Client: The target is a protein-tyrosine-phosphatase from Gammaproteobacteria.

Target sequence: MKKVLVVCLGNICRSPTAEAVLKAKVAERKVAIEVDSAGTIGYHAGSPPDKRSQAAGLKRGYSFNGMKSRQVSLHDFDYFDLILAADKSNLADLTALCPSHLQYKLALFLSYGNSVTDEIPDPYYGGENGFEHVVDLIEEASEAILDTL

Starting binder: NLLKFYNKKNEKENKKILKEIEEERKKVDPWEKDKVLAEYLLSMSLEEALSLAAYLIIEYAKEGKKDMIKMIESIVRTKIKQVEEELEKESQ

The predicted pose of the binder on its target:
Amino acid sequence: MKKVLVVCLGNICRSPTAEAVLKAKVAERKVAIEVDSAGTIGYHAGSPPDKRSQAAGLKRGYSFNGMKSRQVSLHDFDYFDLILAADKSNLADLTALCPSHLQYKLALFLSYGNSVTDEIPDPYYGGENGFEHVVDLIEEASEAILDTL
Amino acid sequence: NLLKFYNKKNEKENKKILKEIEEERKKVDPWEKDKVLAEYLLSMSLEEALSLAAYLIIEYAKEGKKDMIKMIESIVRTKIKQVEEELEKESQ
């Protein structure tokens, strides 16, 4: 069984949305893939996903049930087969923390698929339309990610 | 490195702004405290935001607040992207 972790800064907007979308597509495909998410910082630990992210995902039928923010741990690098960063800053932070022999597991989320952009923008401080755009980007890349697993 | 934008001539004003930020953060719910910081940085010019960010990073580093430093970096990245988007719209 393949295990996938998605990581952003706070684990309240981008990575919970990716977790929700991937879980829905995993269930739809009837494949055995485990999906989780985490943040590079623990500032929001214990918090559910941002309500604006949940609203954007729920419009499309995605579930955020039971999700709570957490910080990535050293155990995650051993446990997960693929670890996907939302942006280059997240990837750099993961690389600095990850043991060198496990760094092959790290990639950008949007390196999968045909997106013209390689980073999922952080919608936290932006306007409402940013959350819908994040879902659009995640949906496209998620299909490509699952095609490779 | 944001520290290259530190400007000693702005220290007095940035110190005053930091005090204002900390007082405003006391008035909001715990879940809203980081949005106060963003409101200050995103509402000023890029030059002003970079100078304030450098000052804040130094002050929060003295207190060992690494998460606050990461959040400042993320807000500045947002500001830079907003300015880039405005310039692209003006070129249409």

Consultant: All structures and outcomes here are computed predictions, with no experimental check.

Client: What is the effect of glycine in place of the binder's Ala38 and glutamate in place of Met71? The originals rest against target Tyr125 and Tyr43, respectively.

Consultant: Predicted binding suffers greatly, and no reliable bound arrangement emerges. Glycine removes a methyl group and can loosen a helix, while glutamate brings charge to a nonpolar contact. Either could be responsible.

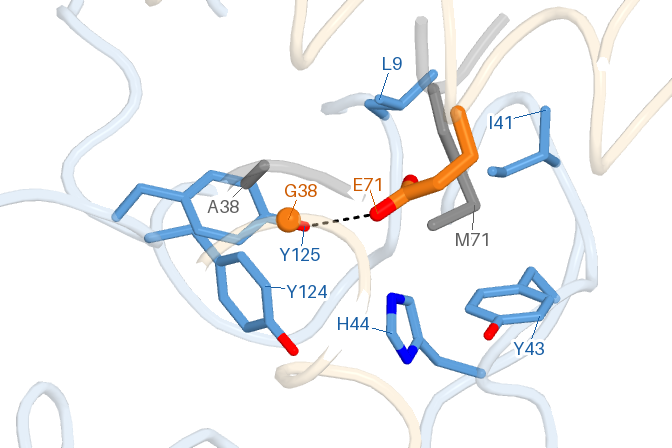
Glycine in place of Ala38 and glutamate in place of Met71, with old side chains gray, new ones orange, and target residues including Tyr43 and Tyr125 blue. These views use one predicted model apiece and draw its polar contacts as dashes; the discussion ignores those that don't recur across predictions.

Client: Is proline in place of Met68, which grazes target Tyr43 from binder helix 4, an improvement?

Consultant: No, it's a large predicted step backward, with no convincing placement on the target. Proline lacks the backbone hydrogen that helical bonding needs, so it probably distorts this helix.

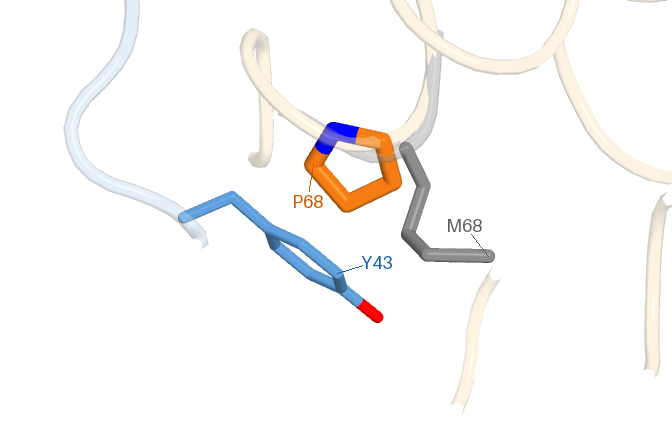
Proline in place of Met68, beside target Tyr43.

Client: Do glutamate in place of Asp34 and methionine in place of Lys81 make association less stable? Asp34, in binder helix 2, lies against target Tyr43 and Tyr124 and hydrogen-bonds to the latter. Lys81 brushes target Pro121.

Consultant: Yes, modelled association is less stable, and its geometry is uncertain. Glutamate keeps the charge, so its extra length may fit poorly against the tyrosines, though the methionine could also contribute.

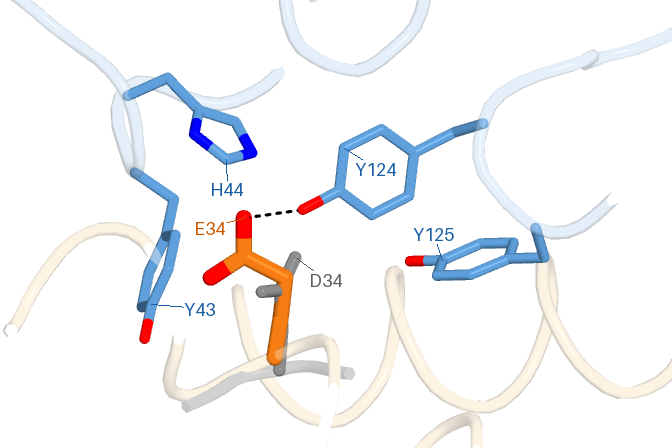
Glutamate in place of Asp34, with target Tyr43, His44, Tyr124 and Tyr125.

Client: How does binding respond to tryptophan in place of that same Asp34, plus leucine in place of Ile75, which leans on target Tyr125?

Consultant: It is predicted to suffer badly, leaving no dependable contacts to read. Tryptophan may be too bulky, and leucine's different branching may spoil the fit. Their effects can't be separated.

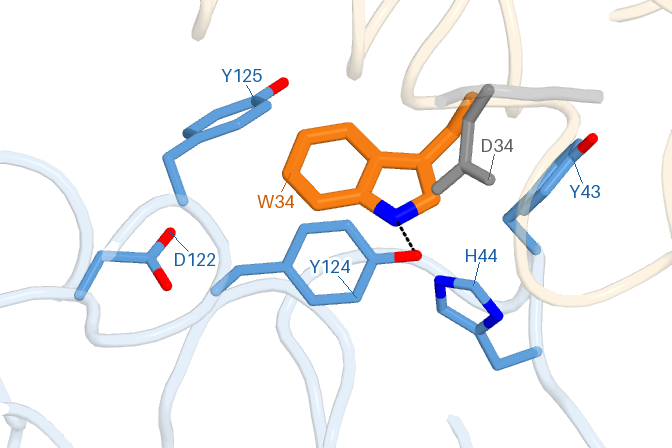
Tryptophan in place of Asp34, with target residues including Tyr43 and Tyr124.

Client: Is it an improvement to have isoleucine in place of Lys33 and glutamate in place of Asp67? Lys33 skims target Tyr43, while Asp67 sits against target Ile41 and Tyr43.

Consultant: No, the prediction is much worse, and the binder has no well-defined position. Perhaps the longer acid fits poorly, or isoleucine disturbs helix 2.

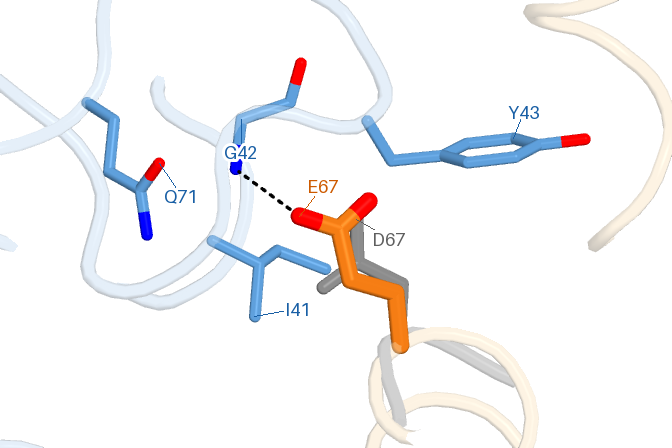
Glutamate in place of Asp67, with target Ile41, Gly42, Tyr43 and Gln71.

Client: The binder's Arg77 forms salt bridges with target Asp87 and Glu119. Does tyrosine in its place destabilise the association?

Consultant: Yes, the computed association is far less stable, with no trustworthy bound structure. A neutral, rigid ring cannot form those salt bridges and probably suits this acidic patch poorly.

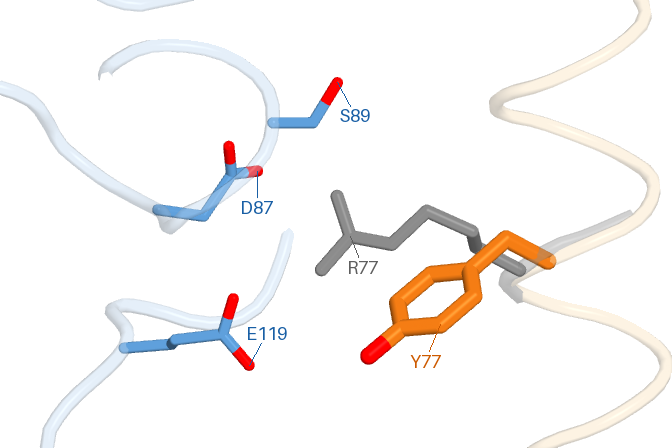
Tyrosine in place of Arg77, with target Asp87, Ser89 and Glu119.

Client: What does methionine in place of that salt-bridging Arg77 do?

Consultant: Predicted binding suffers, though less than with tyrosine, and the placement is again unclear. Methionine is long and flexible, which suggests that the missing feature is arginine's charged, hydrogen-bonding tip.

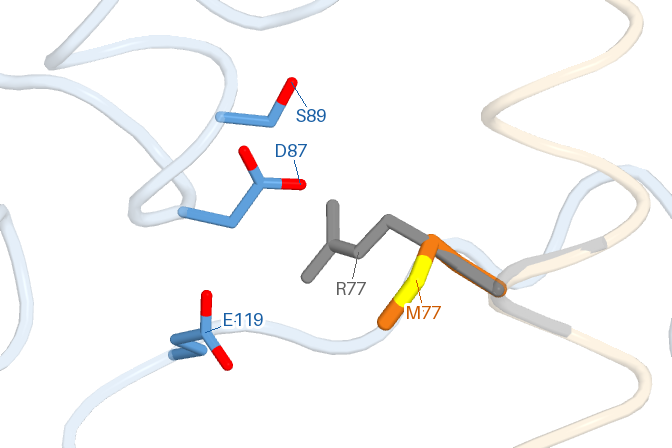
Methionine in place of Arg77, with target Asp87, Ser89 and Glu119.

Client: Do serine in place of Trp31 and phenylalanine in place of Lys33 improve on the starting design? Trp31 only brushes target Ser47 and Tyr124, as Lys33 does target Tyr43.

Consultant: Yes, this is a predicted improvement and becomes the baseline. Ser31 lightly meets target Tyr43, and binder Pro30, Phe33 and Asp34 gain backbone hydrogen bonds with that tyrosine. Shedding a bulky, little-used tryptophan may let helix 2 settle closer, but neither substitution is isolated.

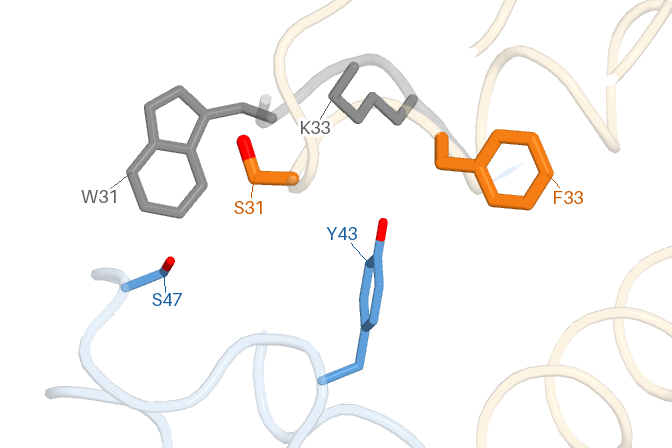
Serine in place of Trp31 and phenylalanine in place of Lys33, with target Tyr43 and Ser47.

Client: Is association less stable with phenylalanine in place of Glu32 and arginine in place of Lys81? The originals just reach target Tyr43 and Pro121, respectively.

Consultant: No, predicted stability is about the same, so neither is kept. Phe32 stays marginal. Arg81 presses on target Pro121 and hydrogen-bonds to the backbone of target Asp122, and binder Asp34 gains packing and a hydrogen bond with target Tyr125. The contacts don't explain why these additions bring no benefit.

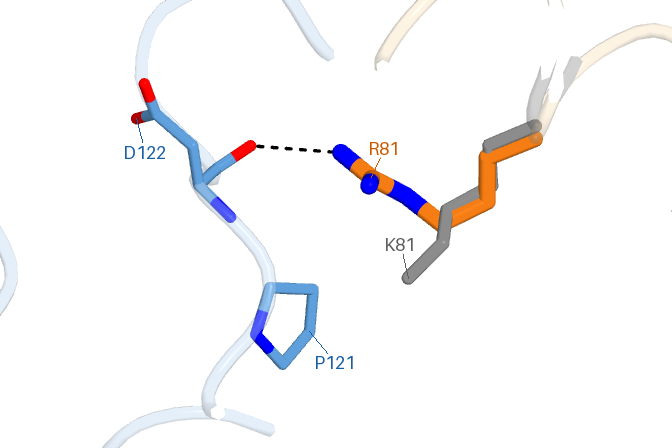
Arginine in place of Lys81, with target Pro121 and Asp122.

Client: How would you characterise threonine in place of Glu32, at that slight contact with target Tyr43?

Consultant: Neutral: modelled binding is essentially unaltered, and the baseline stands. Threonine touches the tyrosine just as lightly, so this side chain seems to matter little.

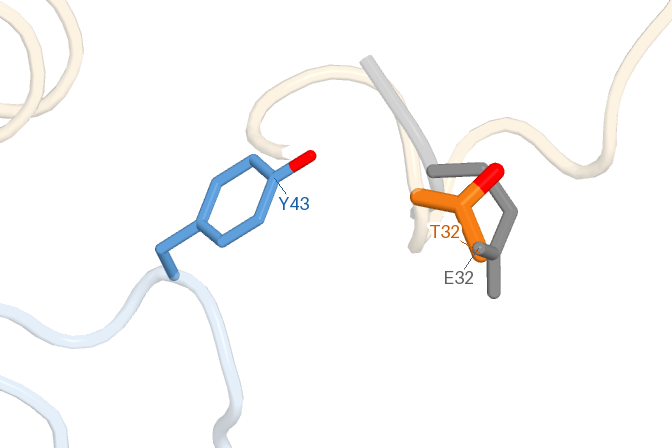
Threonine in place of Glu32, beside target Tyr43.

Client: Is a variant with methionine in place of Leu42 and proline in place of Lys81 better? Leu42 has only a glancing contact with target Tyr125, like Lys81 with target Pro121.

Consultant: No, it's a predicted step backward. Met42 keeps the glancing contact, while Pro81 has no lasting one. Proline disrupting helix 4 is the likelier cause.

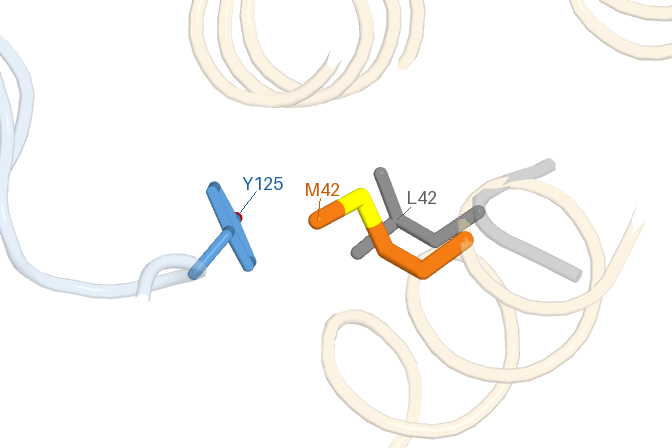
Methionine in place of Leu42, beside target Tyr125.

Client: Do proline in place of Asp34 and leucine in place of Lys35 weaken the association? Asp34 has packing and hydrogen bonds with target Tyr43 and Tyr124, while Lys35 hardly reaches the latter.

Consultant: No, computed association becomes more stable, and both join the baseline. Pro34 nestles against both tyrosines without aspartate's hydrogen bonds, and Leu35 lies against target Tyr124. Binder Ser31 gains a backbone hydrogen bond with that residue. Binder Asp67 gains packing against target Tyr43 and a hydrogen bond to its backbone, although binder Phe33 loses its bond there.

Nonpolar surfaces probably suit these rings, and proline is more easily accommodated near the start of a helix. The credit belongs to the pair.

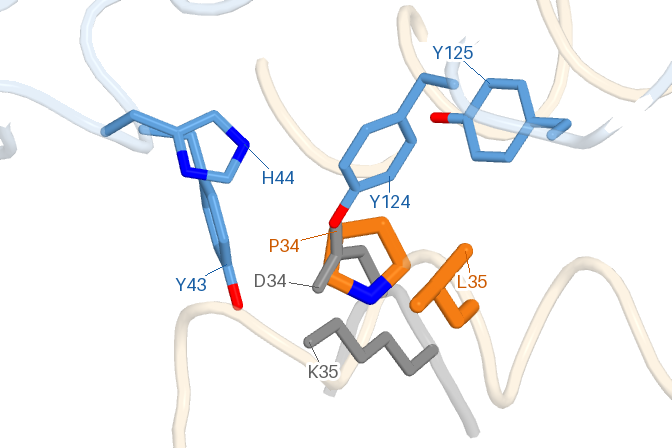
Proline in place of Asp34 and leucine in place of Lys35, with target Tyr43, His44, Tyr124 and Tyr125.

Client: What follows from glycine in place of Leu35 and arginine in place of Met68? Leu35 rests on target Tyr124, and Met68 skims target Tyr43.

Consultant: Binding is expected to suffer. Gly35 scarcely reaches its tyrosine and Arg68 holds no steady contact, although binder Arg77 gains a salt bridge with target Asp87. Lost nonpolar packing plausibly outweighs that gain.

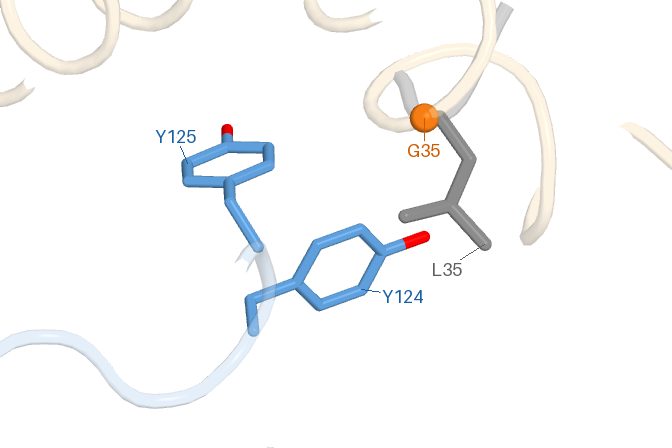
Glycine in place of Leu35, with target Tyr124 and Tyr125.

Client: Does isoleucine in place of Met71, which sits against target Ile41 and Tyr43, beat the baseline?

Consultant: Yes, it's a predicted improvement and is carried forward. Ile71 keeps both partners, and binder Met68 now settles against target Tyr43. This substitution stands alone, so it earns the credit. A stiffer, branched hydrophobic side chain may fit more snugly.

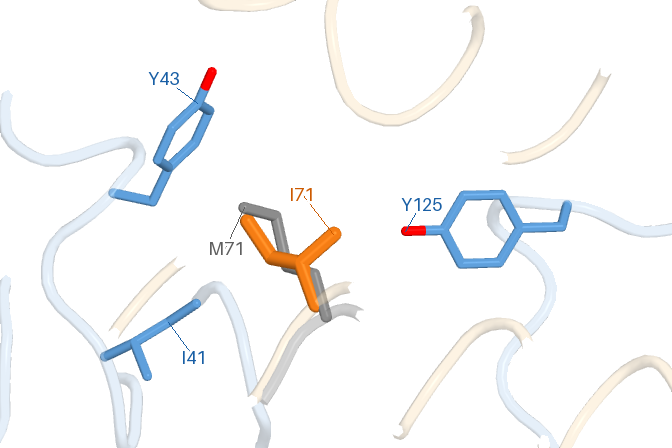
Isoleucine in place of Met71, with target Ile41, Tyr43 and Tyr125.

Client: Does the complex lose stability with isoleucine in place of Leu42 and phenylalanine in place of Ile75? Leu42 brushes target Tyr125, and Ile75 rests against it.

Consultant: Yes, predicted stability falls sharply. Both new residues press on target Tyr125, and Phe75 adds a backbone hydrogen bond there and contact with target Tyr124. Binder Leu35 loses its packing with target Tyr125, while binder Arg77 trades a hydrogen bond to target Ser89 for salt bridges with target Asp87 and Glu119. The contacts don't readily explain so large a fall, though the bigger ring may shift the helices.

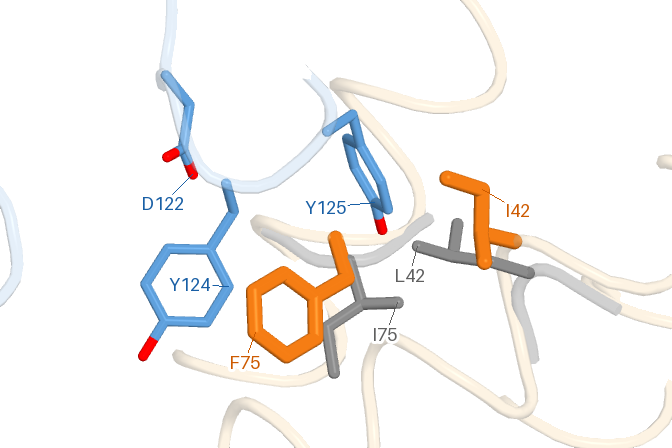
Phenylalanine in place of Ile75 and isoleucine in place of Leu42, with target Asp122, Tyr124 and Tyr125.

Client: What is the effect of histidine in place of Ser31 and methionine in place of Leu42? Ser31 has a backbone hydrogen bond with target Tyr124, and Leu42 grazes target Tyr125.

Consultant: Predicted binding is about the same, so the baseline stays. His31 keeps that bond, hydrogen-bonds to target His44 and Ser47, and leans on the former. Met42 remains peripheral, and binder Leu35 loses its packing with target Tyr125, perhaps cancelling the gains.

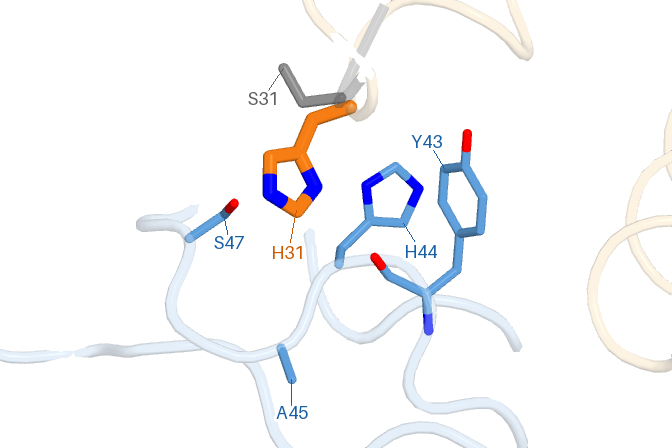
Histidine in place of Ser31, with target Tyr43, His44, Ala45 and Ser47.

Client: Are valine in place of Leu35 and glutamate in place of Gln82 an improvement? Leu35 spans target Tyr124 and Tyr125, while Gln82 has no consistent target contact.

Consultant: No, they're a step backward in the prediction. Val35 reaches only target Tyr124, and Glu82 remains unengaged. Valine is probably too short, though the added charge could also matter.

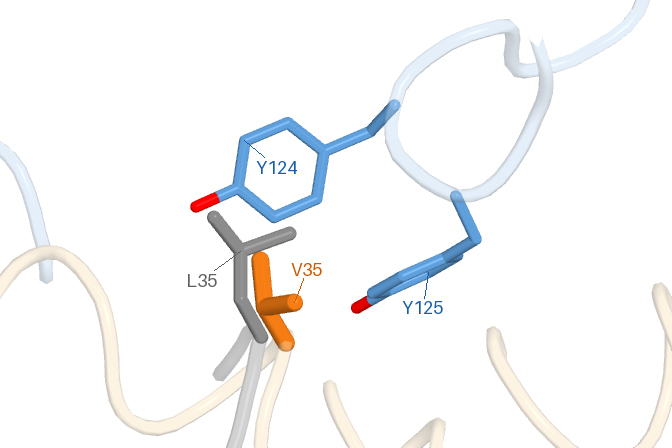
Valine in place of Leu35, with target Tyr124 and Tyr125.

Client: Do phenylalanine in place of Ser74 and leucine in place of Thr78 make association less stable? Ser74 lightly touches target Leu9 and Tyr125, and Thr78 lies against that tyrosine.

Consultant: Yes, modelled association is far less stable, with no credible bound arrangement. Both substitutions add bulk to the same face of helix 4, which may hold it off the target.

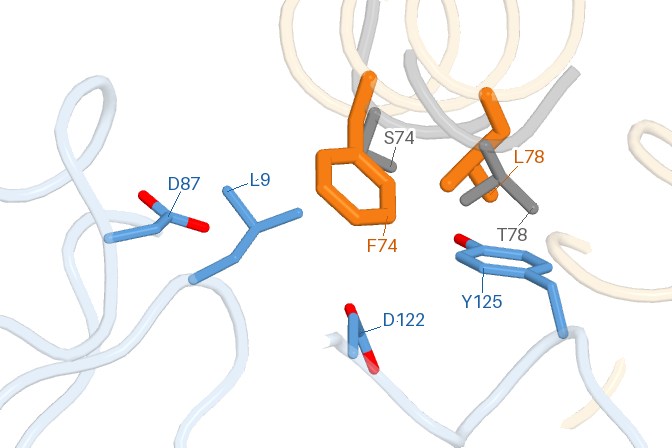
Phenylalanine in place of Ser74 and leucine in place of Thr78, with target Leu9, Asp87, Asp122 and Tyr125.

Client: Which design comes out best overall?

Consultant: The one carrying Ser31, Phe33, Pro34, Leu35 and Ile71. It is predicted to bind far better than the start, with a confidently modelled interface.

Its sequence: NLLKFYNKKNEKENKKILKEIEEERKKVDPSEFPLVLAEYLLSMSLEEALSLAAYLIIEYAKEGKKDMIKIIESIVRTKIKQVEEELEKESQ

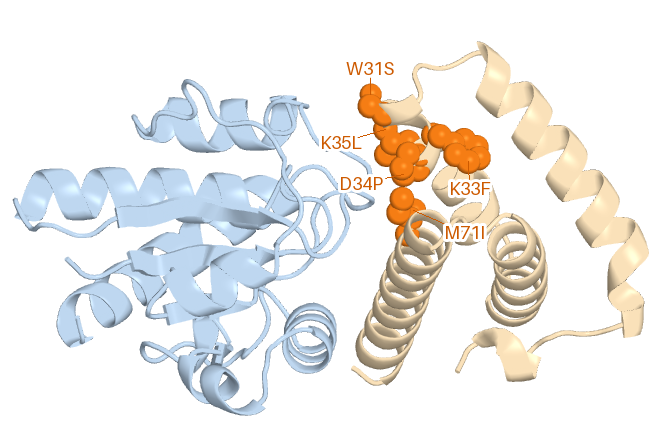
The whole final complex, with the target pale blue, the binder pale orange and side chains that differ from the start as orange spheres.

Client: What does this target want from a binder?

Consultant: The predictions favor closely fitted, mostly nonpolar packing around target Ile41, Tyr43, Tyr124 and Tyr125. On binder helix 2, that means compact proline at 34, leucine at 35 to span two rings, and alanine at 38, supported by backbone hydrogen bonds at 30 and 31. Position 32 appears tolerant.

On binder helix 4, they favor isoleucine at 71 and 75, with Asp67, Met68 and Thr78 completing the packing. Long, positive side chains suit the neighbouring polar surface: binder Lys70 and Lys81 pair with target Asp93 and Glu119, and binder Arg77 hydrogen-bonds to target Ser89.

The predictions argue against proline within helix 4 and uncharged replacements for Arg77. More tentatively, since these come from paired substitutions, they discourage extra bulk at binder positions 34, 74, 75 and 78, shorter side chains at 35 and 38, and charge at 71. Extra contacts alone do not reliably improve predicted binding.